Designing an antibody Fv against a bacterial DUF7689 domain

A loop glycine, just after a cysteine in the sequence, marks this site on a bacterial DUF7689 domain-containing protein. With no side chain to shield it, its backbone lies open to a binder. All structures and binding effects described here were computed in silico, and none was measured.

Target sequence: MESLVEVFGGLDYEPCGNNGLESGFEKIALYERDGRFEHAALQTSTGRWRSKMGEGPVIEHPSPESLADGMYGNPTILMRRRRG

Starting Fv: VH: DVQLQESGPSLVKPSQTLSLTCSVTGDSLNDPYWSWIRKFPGNRLEYMGYVFFNGVAFYNPSLKSRISITRDTSKNQYYLDLNSVTTEDTATYYCANGDLDYWGQGTLVTVSA VL: DIVLTQSPATLSVTPGNSVSLSCRASQSIRDSLHWYQQKSHESPRLLIKYASESESGIPSRFRGRGRGTRFRLSINSVETEDFGMYFCQQSRSLSLTFGGGTKLEIK

The predicted pose of the binder on its target:
Amino acid sequence: MESLVEVFGGLDYEPCGNNGLESGFEKIALYERDGRFEHAALQTSTGRWRSKMGEGPVIEHPSPESLADGMYGNPTILMRRRRG
Amino acid sequence: DVQLQESGPSLVKPSQTLSLTCSVTGDSLNDPYWSWIRKFPGNRLEYMGYVFFNGVAFYNPSLKSRISITRDTSKNQYYLDLNSVTTEDTATYYCANGDLDYWGQGTLVTVSA
Amino acid sequence: DIVLTQSPATLSVTPGNSVSLSCRASQSIRDSLHWYQQKSHESPRLLIKYASESESGIPSRFRGRGRGTRFRLSINSVETEDFGMYFCQQSRSLSLTFGGGTKLEIK
């Protein structure tokens, strides 16, 4: 978890405490399984979340929780950055 | 809006486990994790850690061997356990949401023989 | 950890005058700095988030500025209800950290 914060910190992301829309920001939810990074879900302009696996379809889902405990593992932290 | 209330004992003996409950009421749809913070005598604040909605937790490394933060989603309650306490753990303990914009009233816990 | 150093430790002011409180970060935190007020027997109250964004319901006499490592909270025309402790807090990195506080007291 802390190492993901450092990695995504290099991409100007920082921890954030809610999954609502915030004007001027983009958000991600980071998923881990067995202590390893598996996936990042991206927040869309409507407040829903978008996930993609390789060549598979893009999945839009209402919250990071809706994909919890699945093939991507579990969301462990939300992060945000300014749109640039 | 979200409301938080800490509860638990106000006096704990050294070497025991300090156990507190945070009860959350109100609308928390955008609040996926809940934090514990303490304020020592002398006004120093320390972030202790959080628990995510799915039970995944983060702990301040300074406390990592002694701290556990857990939840019971059916009761909308969050728990702090701090093991092997000493008098240096005497503080006011607060629960808060992930953004730290909603705080409980705080509960003073004194660790004394 | 990111260390936040607040100064002065105590600031005495006559109501009606203006003050400025300082917070310095040990490394750049961009604008990820937040200001809290804590009065006696109350929990901390968020005043300013992300260096300069006022929370809903906060009087306009409270203003935040800064970026990087240097941040300030200004209170224009201090009122008697403003006396108490003020803390800065960073959210750039885990673990979240707080400054040591500035006590604002009546002169």
């Amino acid at each position: 978890m802390e190492s993901l914060v450092e990695v995504f910190g290099g991409l100007d992301y920082e921890p954030c405490g809610n999954n609502g829309l915030e004007s001027g920001f983009e958000k991600i939810a980071l998923y881990e399984r067995d202590g390893r990074f598996e996936h990042a879900a991206l927040q869309t302009s409507t407040g829903r979340w978008r996930s993609k696996m390789g060549e598979g379809p893009v999945i839009e889902h209402p919250s990071p929780e809706s994909l919890a405990d699945g093939m991507y593992g579990n969301p462990t932290i939300l992060m945000r950055r300014r749109r640039g | 809006d979200v409301q938080l209330q800490e509860s638990g004992p106000s006096l704990v003996k050294p070497s025991q486990t300090l156990s507190l409950t945070c009860s959350v009421t109100g609308d928390s749809l955008n609040d996926p994790y809940w934090s514990w913070i303490r304020k020592f005598p002398g006004n120093r604040l320390e972030y202790m850690g959080y628990v995510f909605f799915n039970g995944v937790a983060f702990y301040n490394p300074s406390l990592k061997s002694r701290i556990s933060i857990t939840r019971d989603t059916s009761k909308n309650q969050y728990y702090l356990d701090l093991n092997s306490v000493t008098t240096e753990d005497t503080a006011t303990y607060y629960c808060a949401n992930g953004d730290l914009d909603y705080w409980g009233q705080g509960t003073l816990v004194t660790v004394s023989a | 950890d990111i260390v936040l150093t607040q100064s002065p430790a105590t600031l005495s002011v006559t109501p009606g005058n203006s003050v400025s409180l300082s917070c310095r970060a040990s490394q750049s935190i961009r604008d990820s700095l937040h200001w809290y007020q804590q009065k006696s027997h109350e929990s901390p109250r968020l005043l300013i988030k992300y260096a300069s964004e006022s929370e809903s319901g906060i009087p306009s006499r409270f203003r935040g500025r800064g970026r990087g490592t240097r941040f300030r909270l200004s209170i224009n025309s201090v009122e008697t209800e403003d006396f108490g402790m003020y803390f800065c807090q960073q959210s750039r990195s885990l673990s979240l950290t707080f400054g040591g506080g500035t006590k604002l007291e009546i002169k």

Heavy- and light-chain residues carry the prefixes H: and L:, and target residues have none. Numbering is sequential along each chain and follows no antibody scheme. Each trial was compared with the parent sequence, the best design up to that point.

At the start, H:Tyr33 and H:Asp99 met that glycine, Gly17, while CDR-H2 lay against Glu65, Ala68 and the strand residues Pro75 and Thr76. The light chain faced a more charged surface, including Asp12, Glu14, Arg80 and Arg82.

The first trial paired H:Val56→Ser with L:Tyr50→His, and the predicted effect was positive. In CDR-H2, serine kept valine's contact with Thr76. In CDR-L2, tyrosine had lain against Arg80 and hydrogen-bonded to it, whereas histidine rested on Phe25. L:Arg92 also lost its hydrogen bonds to the Gly9 and Tyr13 backbone. The smaller ring may have suited Phe25, but the contacts offered no clear explanation for the gain. Both mutations were kept.

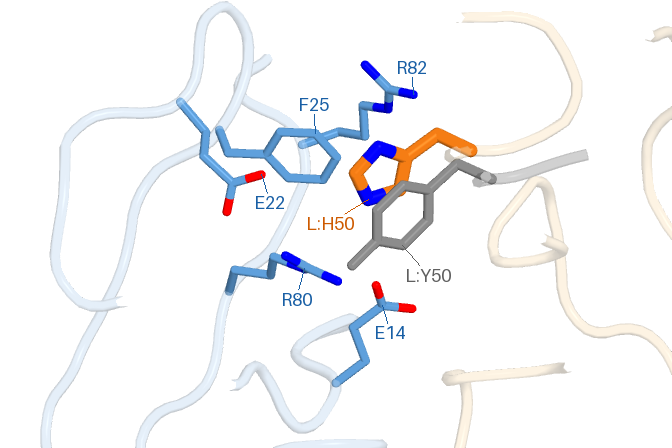
L:Tyr50→His near Phe25 and Arg80, with the old side chain in gray, the new one in orange and target residues in blue. Each close-up shows one of several predicted models, with close polar atoms joined by dashes; the text goes by what most predictions agree on, which may be fewer bonds.

H:Phe52→Leu and H:Ala57→Lys came next and were predicted to be strongly deleterious. Phenylalanine had covered Pro75, Thr76 and Leu78, while alanine had only grazed Met1. The variant could not be placed on the target with confidence, so there were no new contacts to interpret. Either a poorly fitting leucine or the added charge could have been responsible, and the parent sequence stayed.

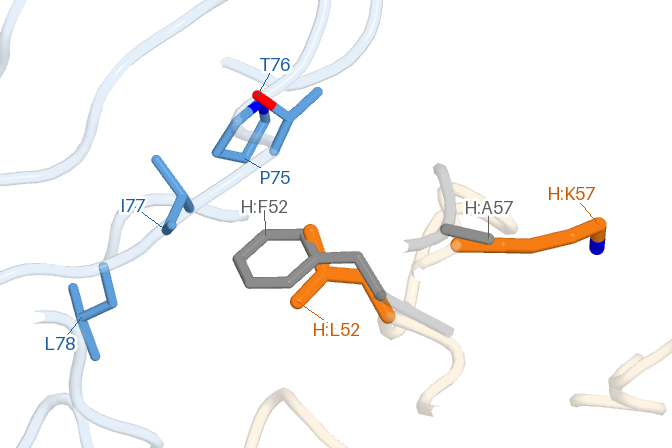
H:Phe52→Leu and H:Ala57→Lys, shown with Pro75, Thr76, Ile77 and Leu78.

With H:Pro32→Ile alone, the modelled interface improved. This CDR-H1 proline had rested on Asn19. Isoleucine packed against Gly17, Pro64 and Leu78, and its backbone hydrogen-bonded to that of Gly17. Proline lacks an amide hydrogen and restricts the chain, so replacing it plausibly allowed the backbones to pair while adding nonpolar contact. L:Ser91 also gained a hydrogen bond to Glu14. Isoleucine was carried forward.

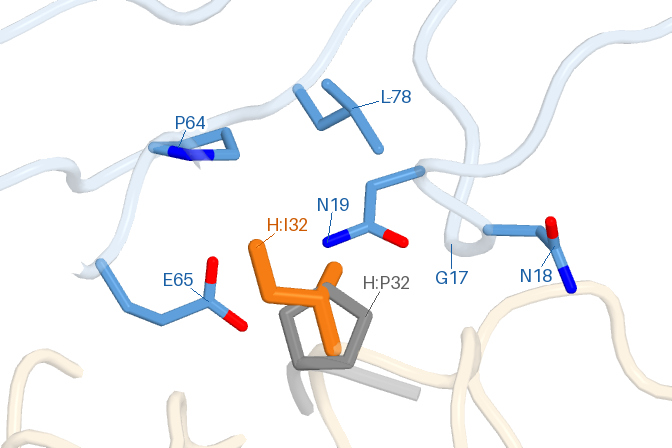
H:Pro32→Ile among Gly17, Asn19, Pro64 and Leu78.

The fourth trial combined H:Phe52→Met, H:Asn54→Leu and L:Ser32→Lys, a set predicted to be beneficial. Methionine retained the ring's contacts with Pro75 and Thr76, though not Ile77. Leucine exchanged a hydrogen bond to Asn74 for packing on Pro75. In CDR-L1, where serine had hydrogen-bonded to Glu14, lysine lay along Asp12 and Glu14, forming a salt bridge and a backbone hydrogen bond with Asp12. A cation suits that acidic loop, although the credit could not be divided. Nearby, H:Tyr33 shifted its hydrogen bonding from the Cys16 backbone to that of Thr76, Ile77 and Leu78. All three mutations entered the parent sequence.

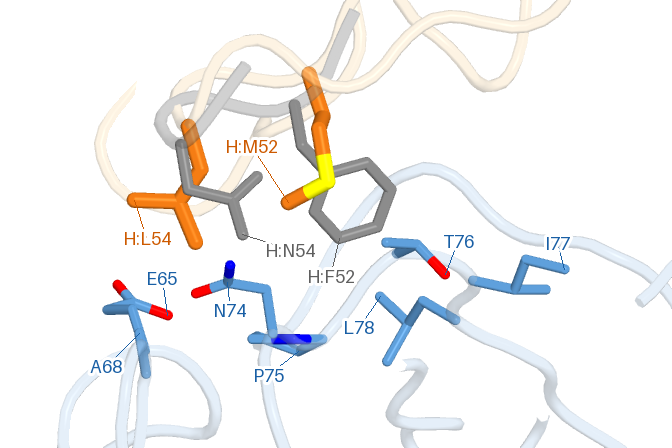
H:Phe52→Met and H:Asn54→Leu beside Asn74, Pro75 and Thr76.

H:Asn30→Tyr together with H:Asp31→Thr was expected to hurt. Tyrosine merely reproduced asparagine's backbone bond to Asn19 and its contact with Gly20, and the neighboring position remained marginal to the interface. The larger changes lay elsewhere: H:Tyr33 lost its bonds to Thr76 and Ile77, and H:Phe53 left Glu65. These may have outweighed the new contacts, which included a bond from H:Tyr50 to Thr76. The pair was dropped.

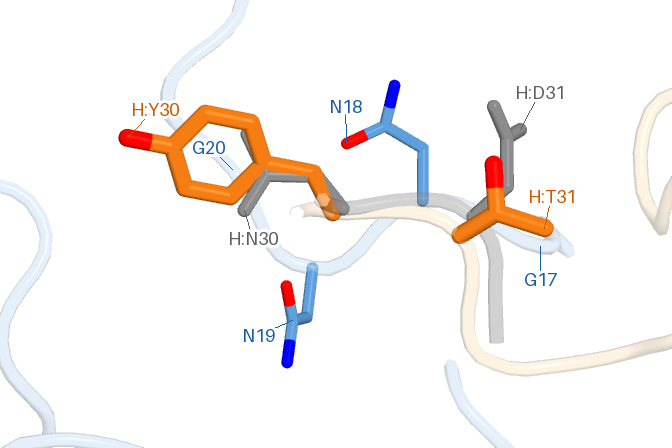
H:Asn30→Tyr and H:Asp31→Thr along the loop from Gly17 to Gly20.

Under H:Asn30→Gly, H:Phe53→Leu and H:Asp99→Phe, the modelled interface deteriorated sharply. Glycine held the Asn19 backbone bond but lost Gly20, and leucine failed to maintain phenylalanine's contact with Glu65. In CDR-H3, aspartate had hydrogen-bonded to the Gly17 backbone and formed a salt bridge with Arg80, despite lying near the like-charged Glu22. Its replacement only packed on Pro15, Cys16 and Gly17. The salt bridge between L:Asp31 and Arg82 disappeared too. Losing these polar anchors was a likely cost, though not an isolated one, and nothing was retained.

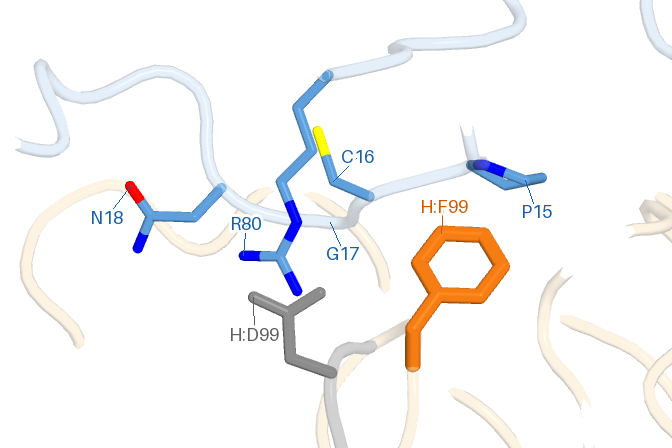
H:Asp99→Phe with Pro15, Cys16, Gly17 and Arg80.

The seventh trial introduced H:Asn30→Ser, H:Tyr33→Phe and L:Ser95→Leu, with a positive predicted effect. Serine preserved the backbone bond to Asn19 without touching Gly20, and neither residue at L:95 made lasting contact. Removing the tyrosine hydroxyl ended its hydrogen bonds to the strand, but phenylalanine packed on Gly17, Thr76, Ile77 and Leu78. A buried hydroxyl must repay the cost of leaving water, so a plain ring may have served as well or better here. H:Leu54 reached Glu65, while H:Met52 slipped off Pro75 and Thr76. This became the new parent sequence.

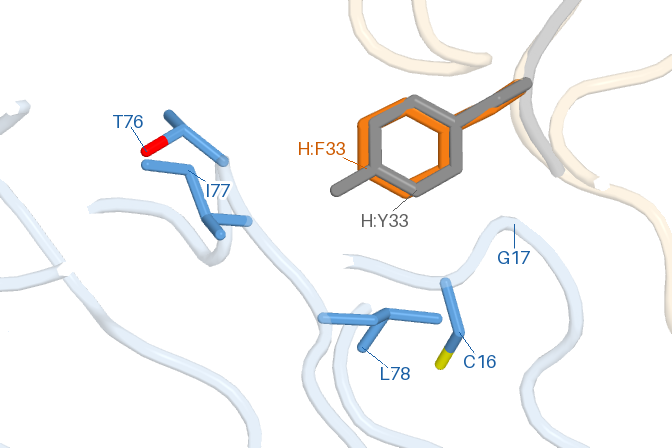
H:Tyr33→Phe with Gly17, Thr76, Ile77 and Leu78.

A negative effect was predicted for H:Tyr50→Asn, L:Arg30→Tyr and L:Lys32→Arg. The heavy-chain position had been peripheral, and asparagine made no lasting contact there. Arginine at L:32 reproduced lysine's interactions. The clearest loss was at L:30, where arginine had formed a salt bridge with Asp12 and hydrogen bonds to the Gly9 and Gly10 backbone. Tyrosine only brushed this region, suggesting that it called for a long, positively charged donor. The mutations were discarded.

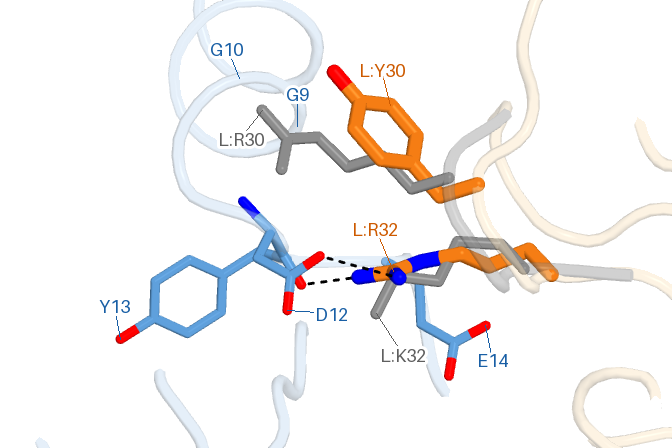
L:Lys32→Arg and L:Arg30→Tyr near Gly9, Gly10, Asp12 and Glu14.

H:Leu54→His with L:Arg92→Ala was predicted to be deleterious. Histidine lay against Ala68 and Asn74, leaving leucine's place on Glu65 and Pro75. In CDR-L3, alanine could replace neither arginine's salt bridge to Glu6 nor its packing on Gly9. Either change could explain the result, which came despite H:Met52 regaining the strand. The parent sequence was unchanged.

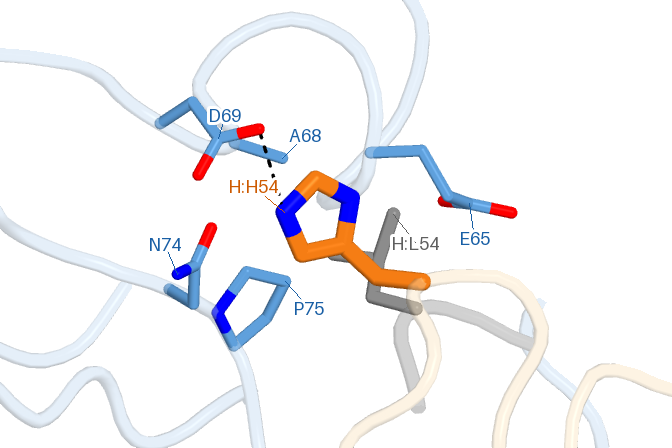
H:Leu54→His among Glu65, Ala68, Asn74 and Pro75.

The tenth trial, H:Ser30→His plus H:Phe53→Ile, was expected to help. Histidine kept the backbone pairing with Asn19, added a further hydrogen bond to it and restored contact with Gly20. Its ring can both pack and hydrogen-bond, which seems apt for this polar loop. Isoleucine packed on Glu65, with which phenylalanine no longer had stable contact. H:Met52 also returned to Pro75, and L:Leu94 reached Ile77. Both mutations were adopted, their separate contributions unknown.

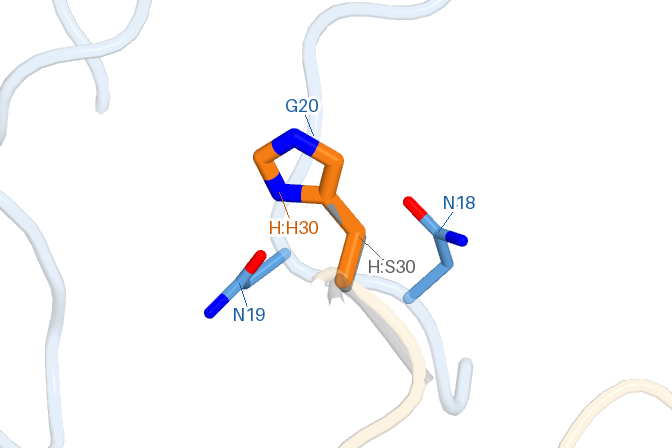
H:Ser30→His beside Asn18, Asn19 and Gly20.

For H:Tyr50→Ile, H:Ile53→Arg and H:Asp99→Ile, the predicted effect was strongly negative. No reliable binding geometry emerged. The mutations removed a tyrosine that skimmed Thr76 and Ile77, the isoleucine on Glu65, and the aspartate that held Gly17 and Arg80. As in the sixth trial, a large setback accompanied a nonpolar residue at H:99, which implicated that position without proving the case. The variant was set aside.

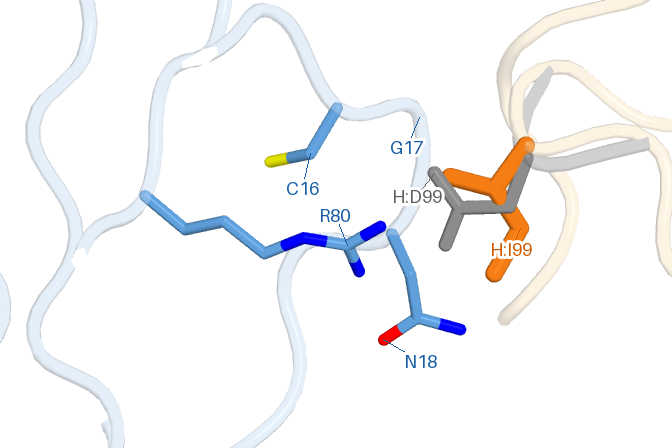
H:Asp99→Ile overlaid on the parent sequence's pose, with Cys16, Gly17, Asn18 and Arg80.

The modelled interface deteriorated with the single mutation H:Ile32→Phe. The backbone bond to Gly17 and the contact with Leu78 survived, but the ring traded Asn19 for Pro64 and Pro75, and H:Ser56 lost Thr76. Touching more of the target was evidently not enough. The rigid ring may have fitted less comfortably than the compact, branched isoleucine, which remained.

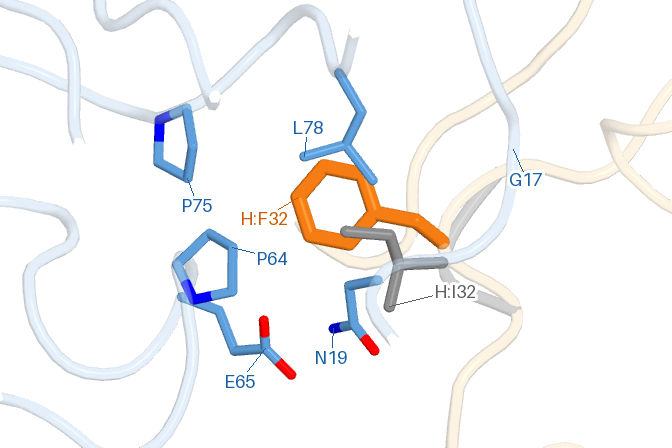
H:Ile32→Phe with Gly17, Asn19, Pro64, Pro75 and Leu78.

The thirteenth trial made H:Ile32→His, H:Ser56→Thr and H:Gly98→Gln, and was expected to hurt. Histidine kept the Gly17 backbone bond and added hydrogen bonds to Asn19 and Glu65, but gave up Leu78. Threonine sat on Thr76 as serine had, and glutamine packed on Gly17, which glycine had only grazed. The new polar contacts may not have compensated for the lost nonpolar packing, although glutamine could also have strained CDR-H3. None was kept.

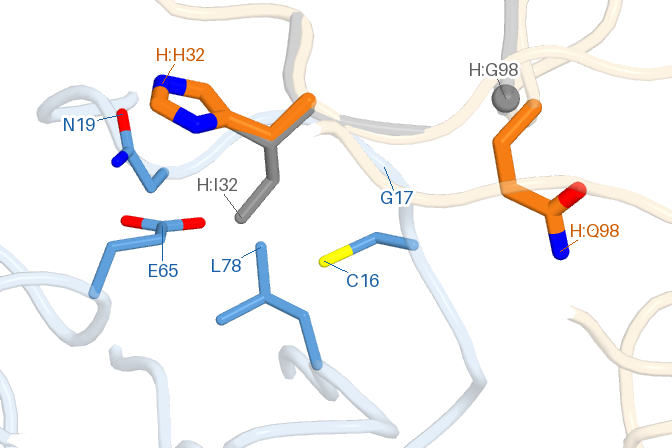
H:Ile32→His and H:Gly98→Gln near Gly17, Asn19, Glu65 and Leu78.

Tested alone, H:Leu54→Asp was predicted to be deleterious. Like histidine before it, aspartate lay against Ala68 and Asn74 instead of Glu65 and Pro75, and H:Ile32 also lost Leu78. A carboxylate is a poor partner for a proline ring or a glutamate, so the result suggested a preference for nonpolar packing here. Leucine stayed.

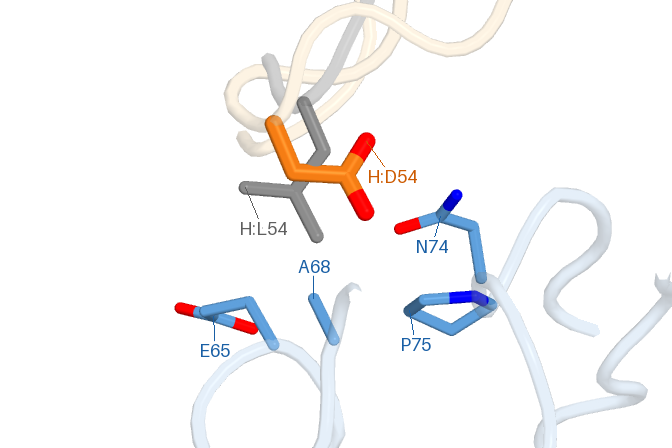
H:Leu54→Asp with Glu65, Ala68, Asn74 and Pro75.

Combining H:Phe33→Tyr with L:Arg92→Pro gave a negative predicted effect. The restored hydroxyl again bonded to the strand backbone, at the expense of packing on Thr76 and Ile77. Proline, like alanine earlier, lost the Glu6 salt bridge and the Gly9 contact. L:Arg30 also lost its bond to Gly9, and L:Leu94 left Ile77. With so much altered in the light chain, tyrosine could not be singled out. The parent sequence stood.

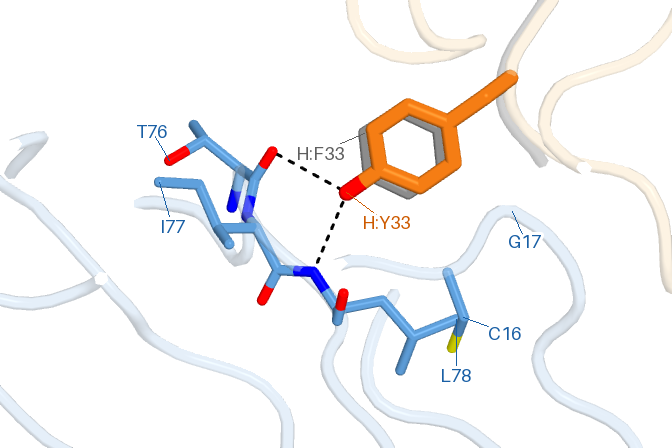
H:Phe33→Tyr beside Gly17 and the strand from Thr76 to Leu78.

With H:Phe33→Thr, H:Ile53→Glu and H:Ser56→Phe, the modelled interface deteriorated. Threonine paired its backbone with Gly17 but abandoned the ring's contacts from Thr76 to Leu78. Glutamate replaced packing on Glu65 with a nearby like charge. Phenylalanine at H:56 added Asn74 to the Thr76 contact, apparently too little to offset the lost packing and probable repulsion. These mutations were not taken forward.

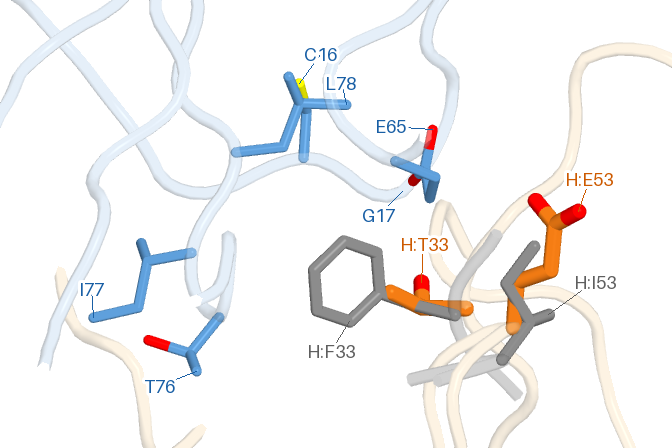
H:Phe33→Thr and H:Ile53→Glu with Gly17, Glu65, Thr76, Ile77 and Leu78.

The best design overall was therefore that of the tenth trial, with a confidently modelled interface and a large predicted improvement over the start. Its mutations were H:Asn30→His, H:Pro32→Ile, H:Tyr33→Phe, H:Phe52→Met, H:Phe53→Ile, H:Asn54→Leu, H:Val56→Ser, L:Ser32→Lys, L:Tyr50→His and L:Ser95→Leu.

Final Fv: VH: DVQLQESGPSLVKPSQTLSLTCSVTGDSLHDIFWSWIRKFPGNRLEYMGYVMILGSAFYNPSLKSRISITRDTSKNQYYLDLNSVTTEDTATYYCANGDLDYWGQGTLVTVSA VL: DIVLTQSPATLSVTPGNSVSLSCRASQSIRDKLHWYQQKSHESPRLLIKHASESESGIPSRFRGRGRGTRFRLSINSVETEDFGMYFCQQSRSLLLTFGGGTKLEIK

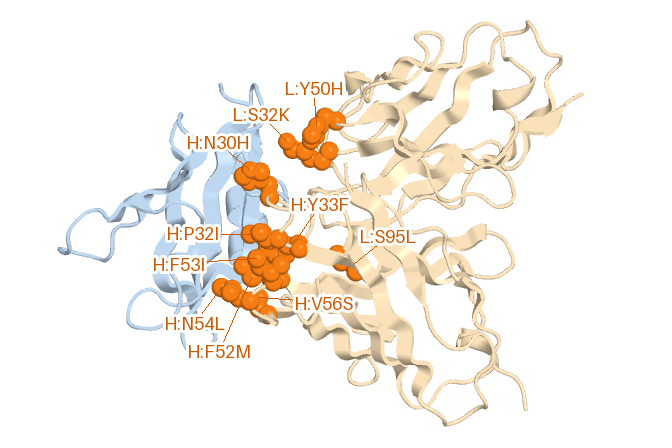
The final complex, with the target in pale blue, the binder in pale orange and side chains that differ from the start as orange spheres.

For this target, the predictions favor backbone pairing with Gly17 and Asn19, supported by nonpolar packing on Glu65 and the strand from Pro75 to Leu78. The firmest preferences, both backed by single mutations, were isoleucine at H:32 and leucine at H:54. Combined mutations also pointed to an aromatic ring at H:33, histidine at H:30 and aliphatic side chains at H:52 and H:53, specifically methionine and isoleucine.

On the charged surface, the predictions favor complementary partners: aspartate at H:99 for Arg80 and the Gly17 backbone, long cations at L:30 and L:32 for Asp12, and arginine at L:92 for Glu6. L:Asp31 and L:Glu53 paired with Arg82, though neither was varied. The models argue against nonpolar residues at H:99, acids near Glu65, proline or aromatic rings at H:32, and removing the light-chain arginines that face Glu6 and Asp12.